A histidine on a helix of the target, the flagellar protein FliL from Gammaproteobacteria, meets two tyrosines of an 81-residue starting minibinder. From there the site spreads across neighboring strands and into a loop.

Target sequence: MTLKPKHLLLALLITLPFAPATLAQEEEDAEPEAQEEQEPGITDYIEMDPPFVTHVGEPGNKLTYLKASVTIRASRETTRDAVEAHMPRLRHELVMLFGEQTDTGQLSGNEKQQALREEAANRINAVLEEQQTGESITGVLFTEFVVQK

Starting binder: MIKEVLEILRKFYKIFKEGNYKKFKKYLKEHEEKAEKEKDDEKKAAYYIALGIAYFNYYNGEGEPDEKGQKYFKKAKEILQ

Computed backbone of the complex, before any changes:
């Protein structure tokens, strides 16, 4: 059932500006199997255990406790091997990211946490590229994010 | 203080990434001794915060790393309060 009709034709070039993903159906790309392989691959959730725990704070103020449980989202099984092979460096990058936070009053806010998830993903992908893994992750989730003054 | 914590963490990571657990444990112990002898409260607290972070996030040794991490965070909080 998944073999959607490619309503395409190549469609292919379907310039459906708002067309969702099937876009670009004609594509072209090296599809390895196409046909069928236009569906997303798997979704893998790679936990970065143990949680990140730190205290941050502004000069002269009480320390703010931060605990973040981080999970990496990836779309290919091979990405897990790359993440695990570089886990110490990936953890280091996130330790630094969380320790750089000086405006602790906003850490509980959704906007700030979203920005942190995006930056974490950017830093992780930068490491995977630097190490020439051929892999990338699709996102970062905070499955726990506790801030206490 | 945050800049000091980050600088200390970079040094911890530089040793940690070598993969030599005994060398890393020794390096952490040297910094524990530095923290105990440091007279500047802000620097002392920075050492303790960095040590706590290292035990929670980089530790590759024996024992209960979470307990050591909490111990050092508590020491830092006592100094700053």
């Amino acid at each position: 059932m998944t073999l959607k009709p490619k309503h395409l034709l190549l469609a292919l070039l379907i310039t459906l500006p708002f067309a969702p993903a099937t876009l670009a159906q004609e594509e072209e790309d090296a599809e390895p199997e196409a046909q069928e392989e236009q569906e997303p691959g798997i979704t893998d959730y790679i936990e970065m255990d143990p949680p990140f725990v730190t205290h941050v704070g502004e000069p002269g103020n009480k320390l703010t406790y931060l605990k973040a449980s981080v999970t990496i989202r990836a779309s290919r099984e091979t990405t897990r091997d790359a993440v695990e092979a570089h886990m110490p460096r990936l953890r280091h990058e996130l330790v630094m990211l969380f320790g750089e936070q000086t405006d602790t009053g906003q850490l509980s806010g959704n906007e700030k946490q979203q920005a942190l998830r995006e930056e974490a993903a950017n830093r992780i992908n930068a490491v995977l590229e630097e190490q020439q893994t051929g892999e990338s992750i699709t996102g970062v989730l905070f499955t726990e994010f506790v801030v206490q003054k | 203080m945050i800049k000091e914590v980050l600088e200390i963490l970079r040094k911890f990571y530089k040793i940690f990434k070598e993969g030599n657990y005994k060398k890393f444990k020794k390096y952490l112990k040297e910094h524990e001794e530095k923290a105990e002898k440091e007279k500047d409260d802000e620097k002392k607290a920075a050492y303790y915060i960095a040590l706590g972070i290292a035990y929670f996030n980089y530790y590759n040794g024996e024992g209960e790393p979470d307990e050591k991490g909490q111990k050092y965070f508590k020491k830092a909080k006592e100094i700053l309060q």

All structures and binding outcomes here are computational predictions, not measurements. Each mutant is made from the best binder so far, called the baseline, and is compared with it. Substitutions are always in the binder.

## Mutant 1

Problem: Binder Phe73 rests on target strand residues Val53, Thr54 and His55. What does F73L do?

Solution: It is disfavored by the calculation, which finds no reliable bound arrangement. Leucine probably covers the strand less well than the flat ring, so Phe73 stays.

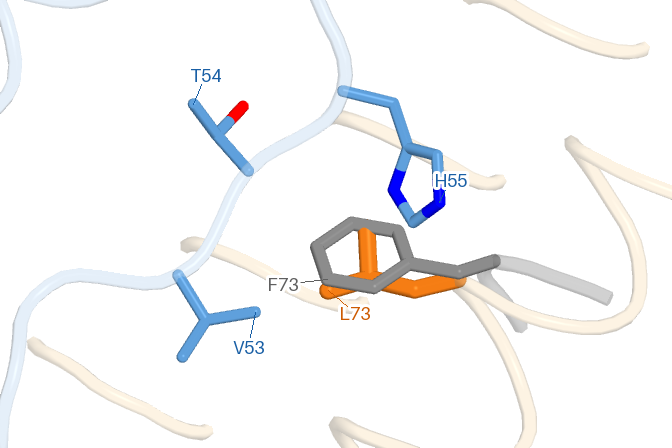
F73L beside Val53, Thr54 and His55, with the old side chain gray, the new one orange and target residues blue. Dashes in these pictures mark polar contacts in a single prediction; the text counts only contacts that most of the models share.

## Mutant 2

Problem: In the binder's first helix, Ile2 touches target Thr102 and Phe16 touches target Pro88. How does I2L+F16Y fare?

Solution: The pair is predicted to stabilize the complex and becomes the baseline. Both residues keep their partners, so the contacts do not explain the gain, and neither substitution can be credited alone.

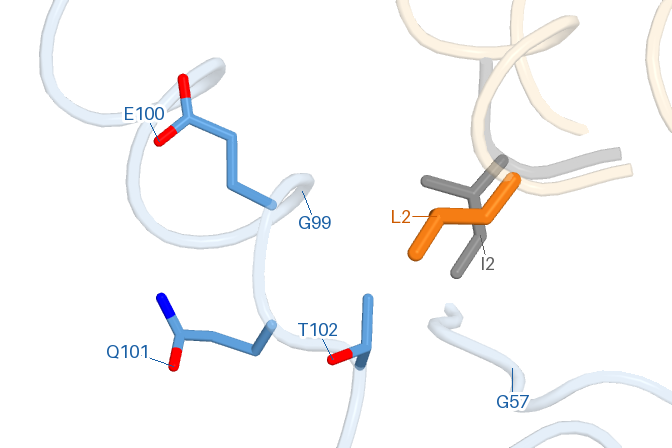
I2L near target Gly99, Glu100 and Thr102.

## Mutant 3

Problem: Binder Glu33 has no steady target partner, while Lys77 grazes target His55 and Leu63. What follows from E33K+K77Q?

Solution: This mutant is computed to be favorable and is carried forward. Gln77 hydrogen-bonds to the backbone of target Asn61 and Leu63 and packs against Leu63. Binder Met1 and Ile49 gain target Pro59, and target His55 trades binder Phe73 for Ile49. The glutamine amide may anchor the loop, although Lys33 could also contribute.

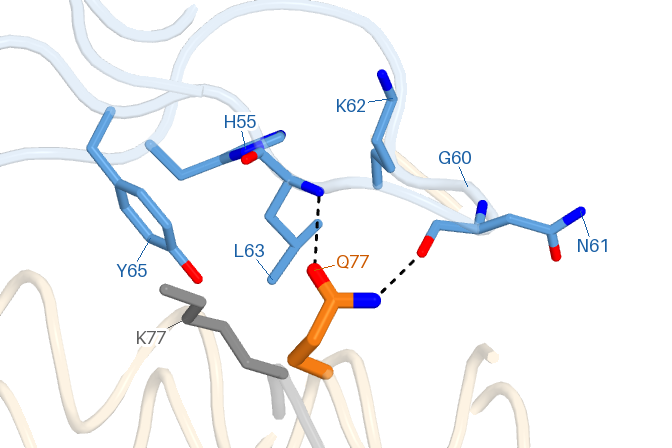
K77Q near target His55, Asn61 and Leu63.

## Mutant 4

Problem: Binder Tyr13 lies against target Arg89 and His92, and binder Ile49 against target His55, Pro59 and Leu63. What happens with Y13H+I49A?

Solution: The calculation strongly disfavors it, and the baseline stands. No dependable pose emerges. Both side chains shrink, plausibly removing packing from two regions at once, but their shares cannot be separated.

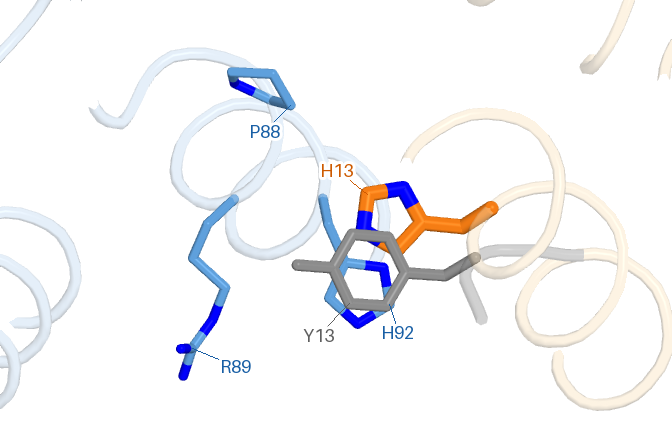
Y13H beside target Pro88, Arg89 and His92.

## Mutant 5

Problem: Binder Ile53 contacts target Thr54, and binder Leu80 contacts target Gly60 and Leu63. How does I53V+L80A compare?

Solution: It is predicted to destabilize the complex and is dropped. Val53 still meets Thr54, while Ala80 touches target Asn61 and Leu63. Other contacts shuffle, with binder Ile49 losing target His55. Alanine may cover the loop too thinly, though valine could share the blame.

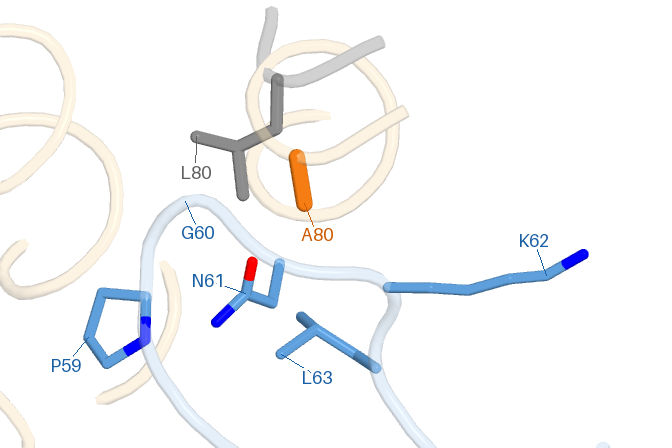
L80A by target Gly60, Asn61 and Leu63.

## Mutant 6

Problem: Asn60, in a binder loop, makes no lasting target contact. Does N60K matter?

Solution: It is computed to be unfavorable, so Asn60 remains. Lysine finds no partner either, yet binder Met1 and Ile49 lose target Pro59, and target His55 passes from Ile49 to binder Phe73. The altered loop may change how the binder sits.

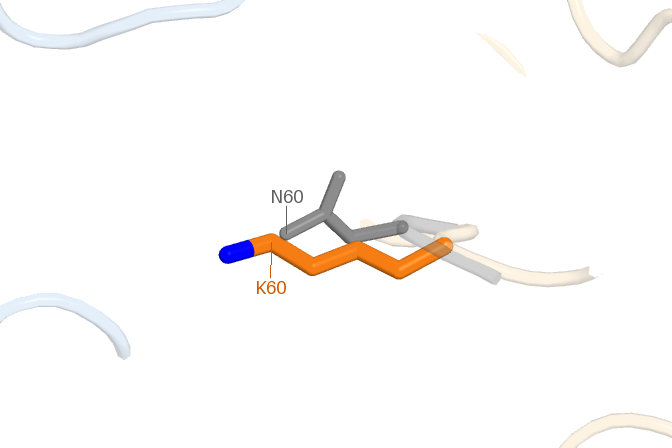
N60K, with no target residue close enough to draw.

## Mutant 7

Problem: Binder Met1 and Ile49 share target Pro59, and Ile49 also reaches target His55 and Leu63. What does M1Y+I49Y bring?

Solution: A large destabilization is predicted, and the pair is discarded. Tyr1 keeps Pro59, while Tyr49 touches target Thr54 and His55 and hydrogen-bonds to the His55 backbone. However, binder Gln77 loses its backbone bonds and binder Phe73 loses target Tyr65. The added bulk may push the loop away, costing more than a new bond repays.

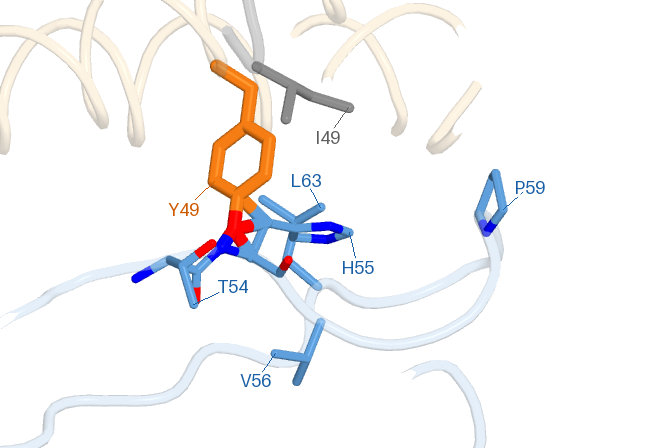
I49Y among target Thr54, His55, Pro59 and Leu63.

## Mutant 8

Problem: Binder Tyr16 sits on target Pro88, while binder Tyr58 hydrogen-bonds to target His92 and leans on it and Val95. What is the effect of Y16W+Y58H?

Solution: It is computed to be highly unfavorable and is set aside. The binder cannot be placed with confidence. Tryptophan might crowd Pro88, or the shorter histidine might fail to reach His92.

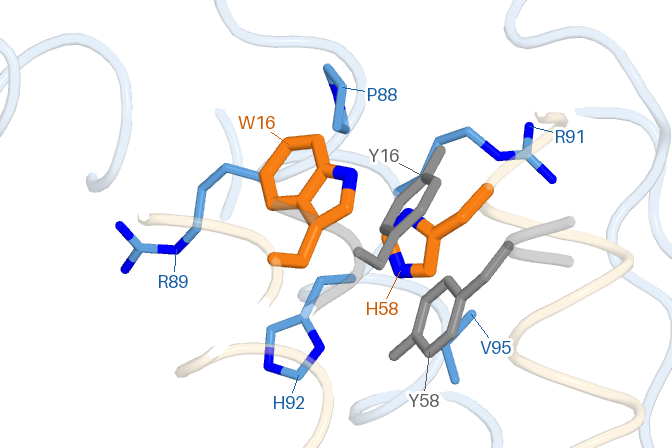
Y16W+Y58H near target Pro88, His92 and Val95.

## Mutant 9

Problem: Lys71, in the binder's fourth helix, has no regular target partner. What does the charge reversal K71E do?

Solution: The calculation disfavors it, and Lys71 is kept. Glutamate also lacks a partner, so direct contacts offer no explanation, though longer-range electrostatics might.

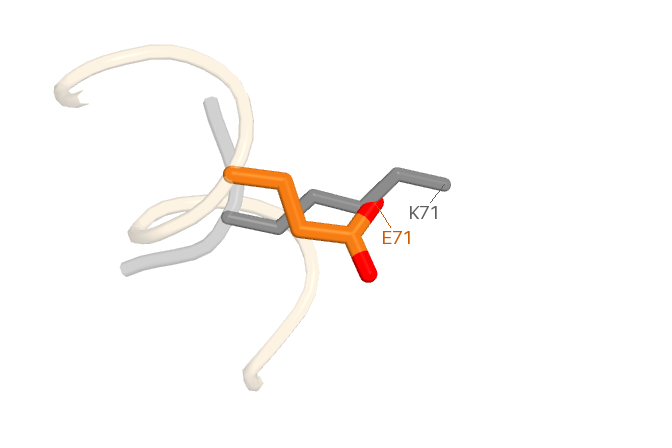
K71E, with no target residue within drawing range.

## Mutant 10

Problem: Ile53, in the binder's third helix, presses on target Thr54. How does I53T fare?

Solution: It is favored by the calculation and joins the baseline. Thr53 only brushes target Val53, Thr54, His55 and Val95. A small polar side chain may suit this strand better than a bulky hydrocarbon. The similarly sized valine was tried only alongside L80A, so the roles of size and polarity remain unresolved.

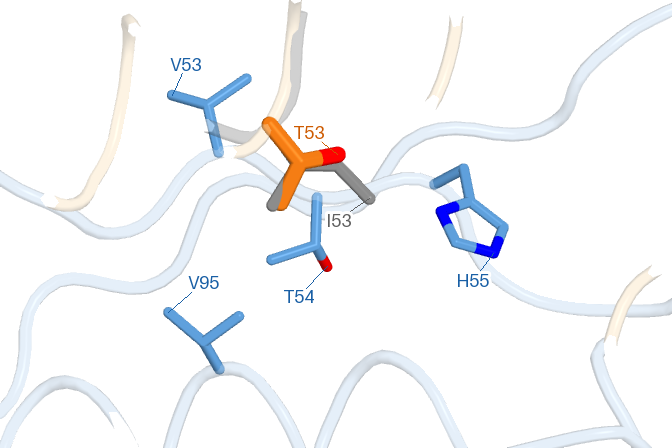
I53T near target Val53, Thr54, His55 and Val95.

## Mutant 11

Problem: Binder Tyr59 lies on target Pro50. What comes of Y59L?

Solution: The substitution is predicted to destabilize the complex and is not retained. Leu59 has no steady target contact. Binder Asn60 picks up Pro50 and binder Thr53 hydrogen-bonds to target Thr54, but packing against target His55 and Tyr65 is lost. Aromatic rings stack well on proline, which may be what leucine cannot replace.

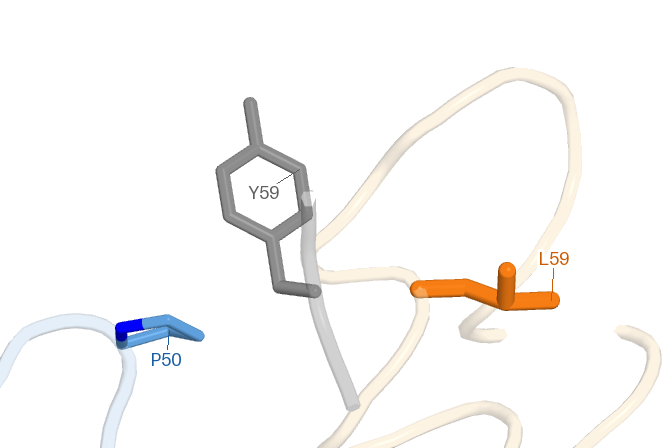
Y59L beside target Pro50.

## Mutant 12

Problem: Binder Leu6 covers target Met96, Gly99 and Glu100. What does L6R change?

Solution: Predicted stability is about the same, and Leu6 stays. Arg6 touches only Met96, with no steady salt bridge to Glu100. Its long hydrocarbon stem may partly stand in for leucine.

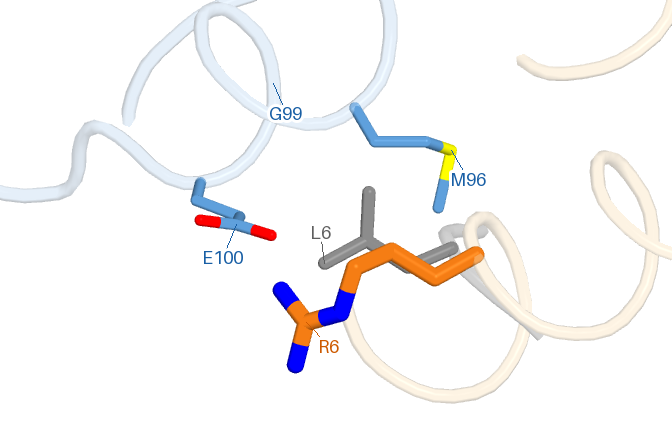
L6R by target Met96, Gly99 and Glu100.

## Mutant 13

Problem: Binder Arg10 also rests against target Met96. How does R10L compare?

Solution: It is strongly disfavored by the calculation, so Arg10 remains. Leu10 leaves Met96 and merely skims target His92, while binder Leu6 loses target Gly99 and binder Phe73 loses target Thr54. Arginine's reach, and perhaps its charge, seems more useful here than added hydrophobicity.

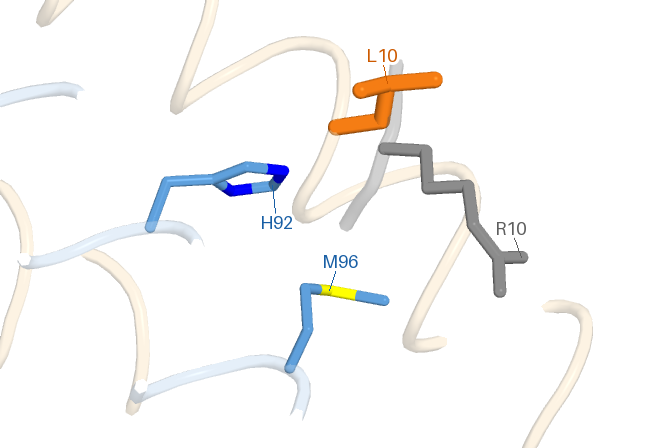
R10L near target His92 and Met96.

## Mutant 14

Problem: Binder Tyr58 both packs against and hydrogen-bonds to target His92. What happens when Y58F removes its hydroxyl?

Solution: The result is computed to be unfavorable, and the baseline holds. Phe58 touches target Val95 and loses His92 altogether. This single substitution suggests that the hydroxyl helps hold the ring against the histidine.

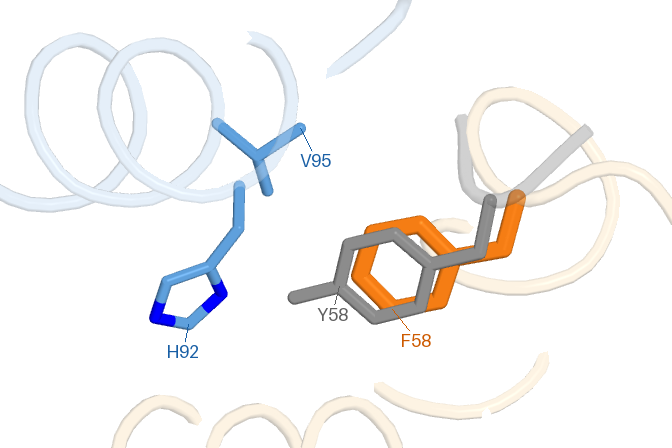
Y58F beside target His92 and Val95.

## Mutant 15

Problem: Ile15, in the binder's first helix, makes no lasting target contact. Does I15V matter?

Solution: It is predicted to stabilize the complex and enters the baseline. Val15 has no steady partner either, leaving the gain unexplained by contacts. A subtle adjustment within the binder is possible.

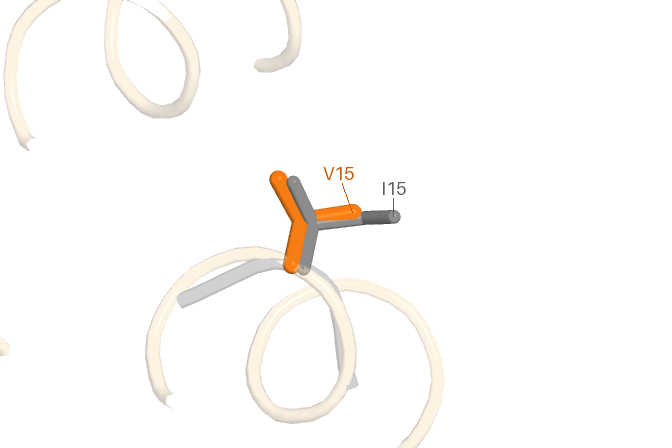
I15V, with no target residue near enough to show.

## Mutant 16

Problem: Binder loop residue Asp40 lacks a steady target partner. What follows from D40E?

Solution: The calculation is essentially indifferent, and Asp40 is kept. Glu40 preserves the charge and gains no contact, so the target probably sees little difference.

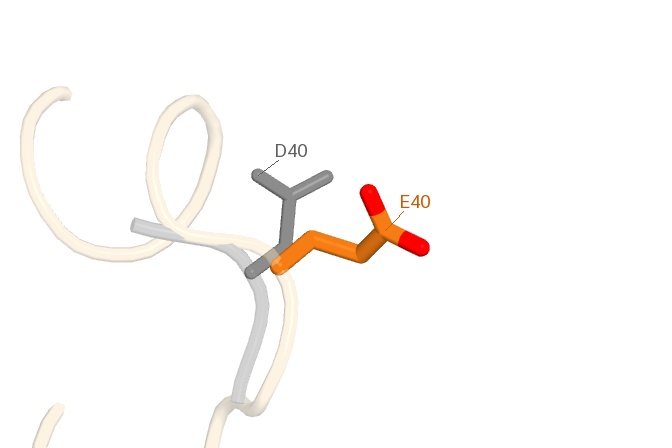
D40E, with no target residue close enough to appear.

## Mutant 17

Problem: Binder Ala76 grazes target Leu63, and binder Leu80 packs against it. How does A76S+L80T fare?

Solution: The pair is disfavored by the calculation and left behind. Ser76 has no steady contact, and Thr80 shifts to target Gly60, hydrogen-bonding to its backbone. Binder Gln77 loses its bond to Leu63, and binder Leu6 loses target Gly99. Leu63 may prefer a sizeable nonpolar neighbor, consistent with the L80A mutant, although neither isolates position 80.

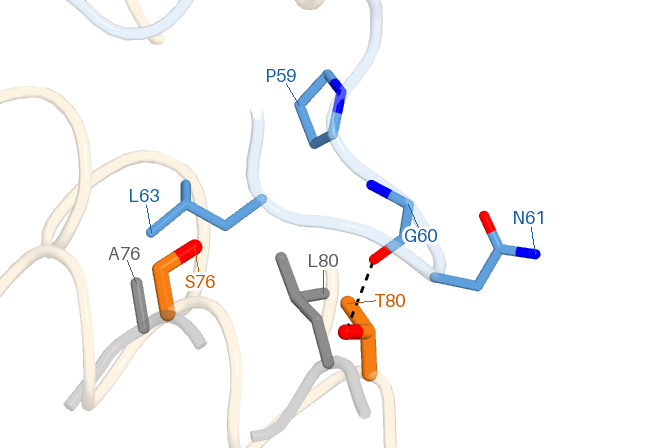
A76S+L80T by target Gly60, Asn61 and Leu63.

## Mutant 18

Problem: Glu38 lies in a binder loop without regular target contact. What does E38I do?

Solution: It is computed to be roughly neutral, and the baseline is unchanged. Ile38 does not engage the target, so its nonpolar surface presumably adds nothing to the interface.

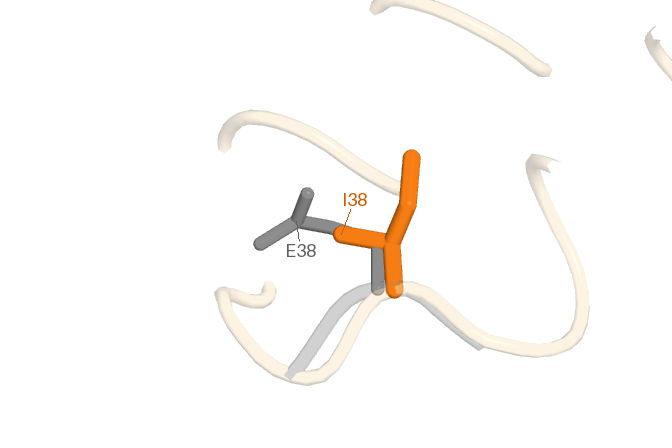
E38I, with no target residue in drawing range.

## Mutant 19

Problem: Binder Glu78 follows Gln77 but has no steady target partner. What is the effect of E78K?

Solution: Little change in stability is predicted, and Glu78 stays. Lys78 likewise finds no partner, perhaps because this position faces solvent.

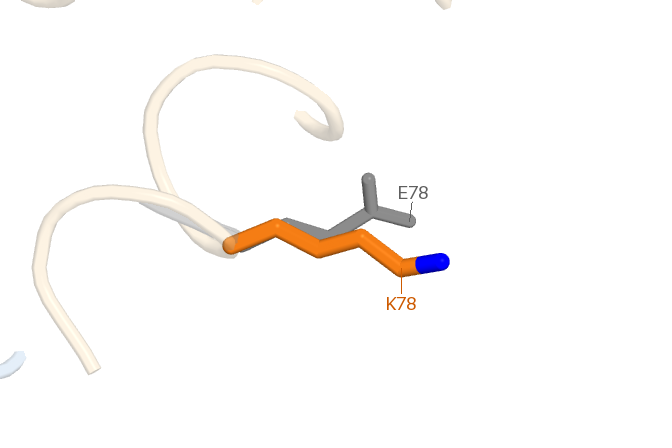
E78K, with no target residue near enough to draw.

## What FliL wants from a binder

The best design is mutant 15, carrying I2L+I15V+F16Y+E33K+I53T+K77Q. The calculation strongly favors it over the start and models its interface with confidence.

Final binder: MLKEVLEILRKFYKVYKEGNYKKFKKYLKEHEKKAEKEKDDEKKAAYYIALGTAYFNYYNGEGEPDEKGQKYFKKAQEILQ

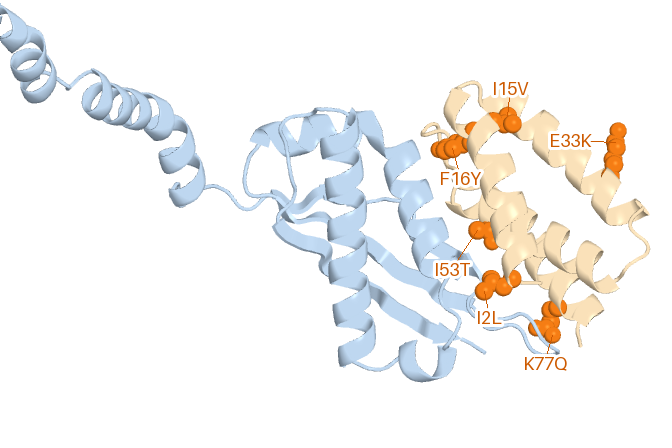
The final complex, with the target pale blue, the binder pale orange and side chains that differ from the start as orange spheres.

Along the target helix, the predictions favor a tyrosine at binder position 58 to hydrogen-bond with His92, and a long arginine at 10 to reach Met96. Binder Tyr13 and Tyr16 cover target Arg89, His92 and Pro88, though neither was changed alone. Position 6 accepts leucine or arginine.

Across the strands, they favor aromatic rings, with binder Phe73 on target Thr54 and Tyr65 and binder Tyr59 on nearby target Pro50, and threonine over isoleucine at binder position 53. Binder Asn57, never varied, hydrogen-bonds to the backbone of target Val53.

At the target loop, the favored arrangement has binder Gln77 bonding to the backbone, with the medium-sized nonpolar Ile49 and Leu80 against target Leu63, although this evidence comes from paired substitutions.

The predictions argue against replacing the rings at 59 and 73 with leucine and, less certainly, against resizing 49 or shrinking 80. A new hydrogen bond need not pay for the contacts it displaces. Positions outside the interface also need care, since valine at 15 is favored while lysine at 60 and glutamate at 71 are disfavored.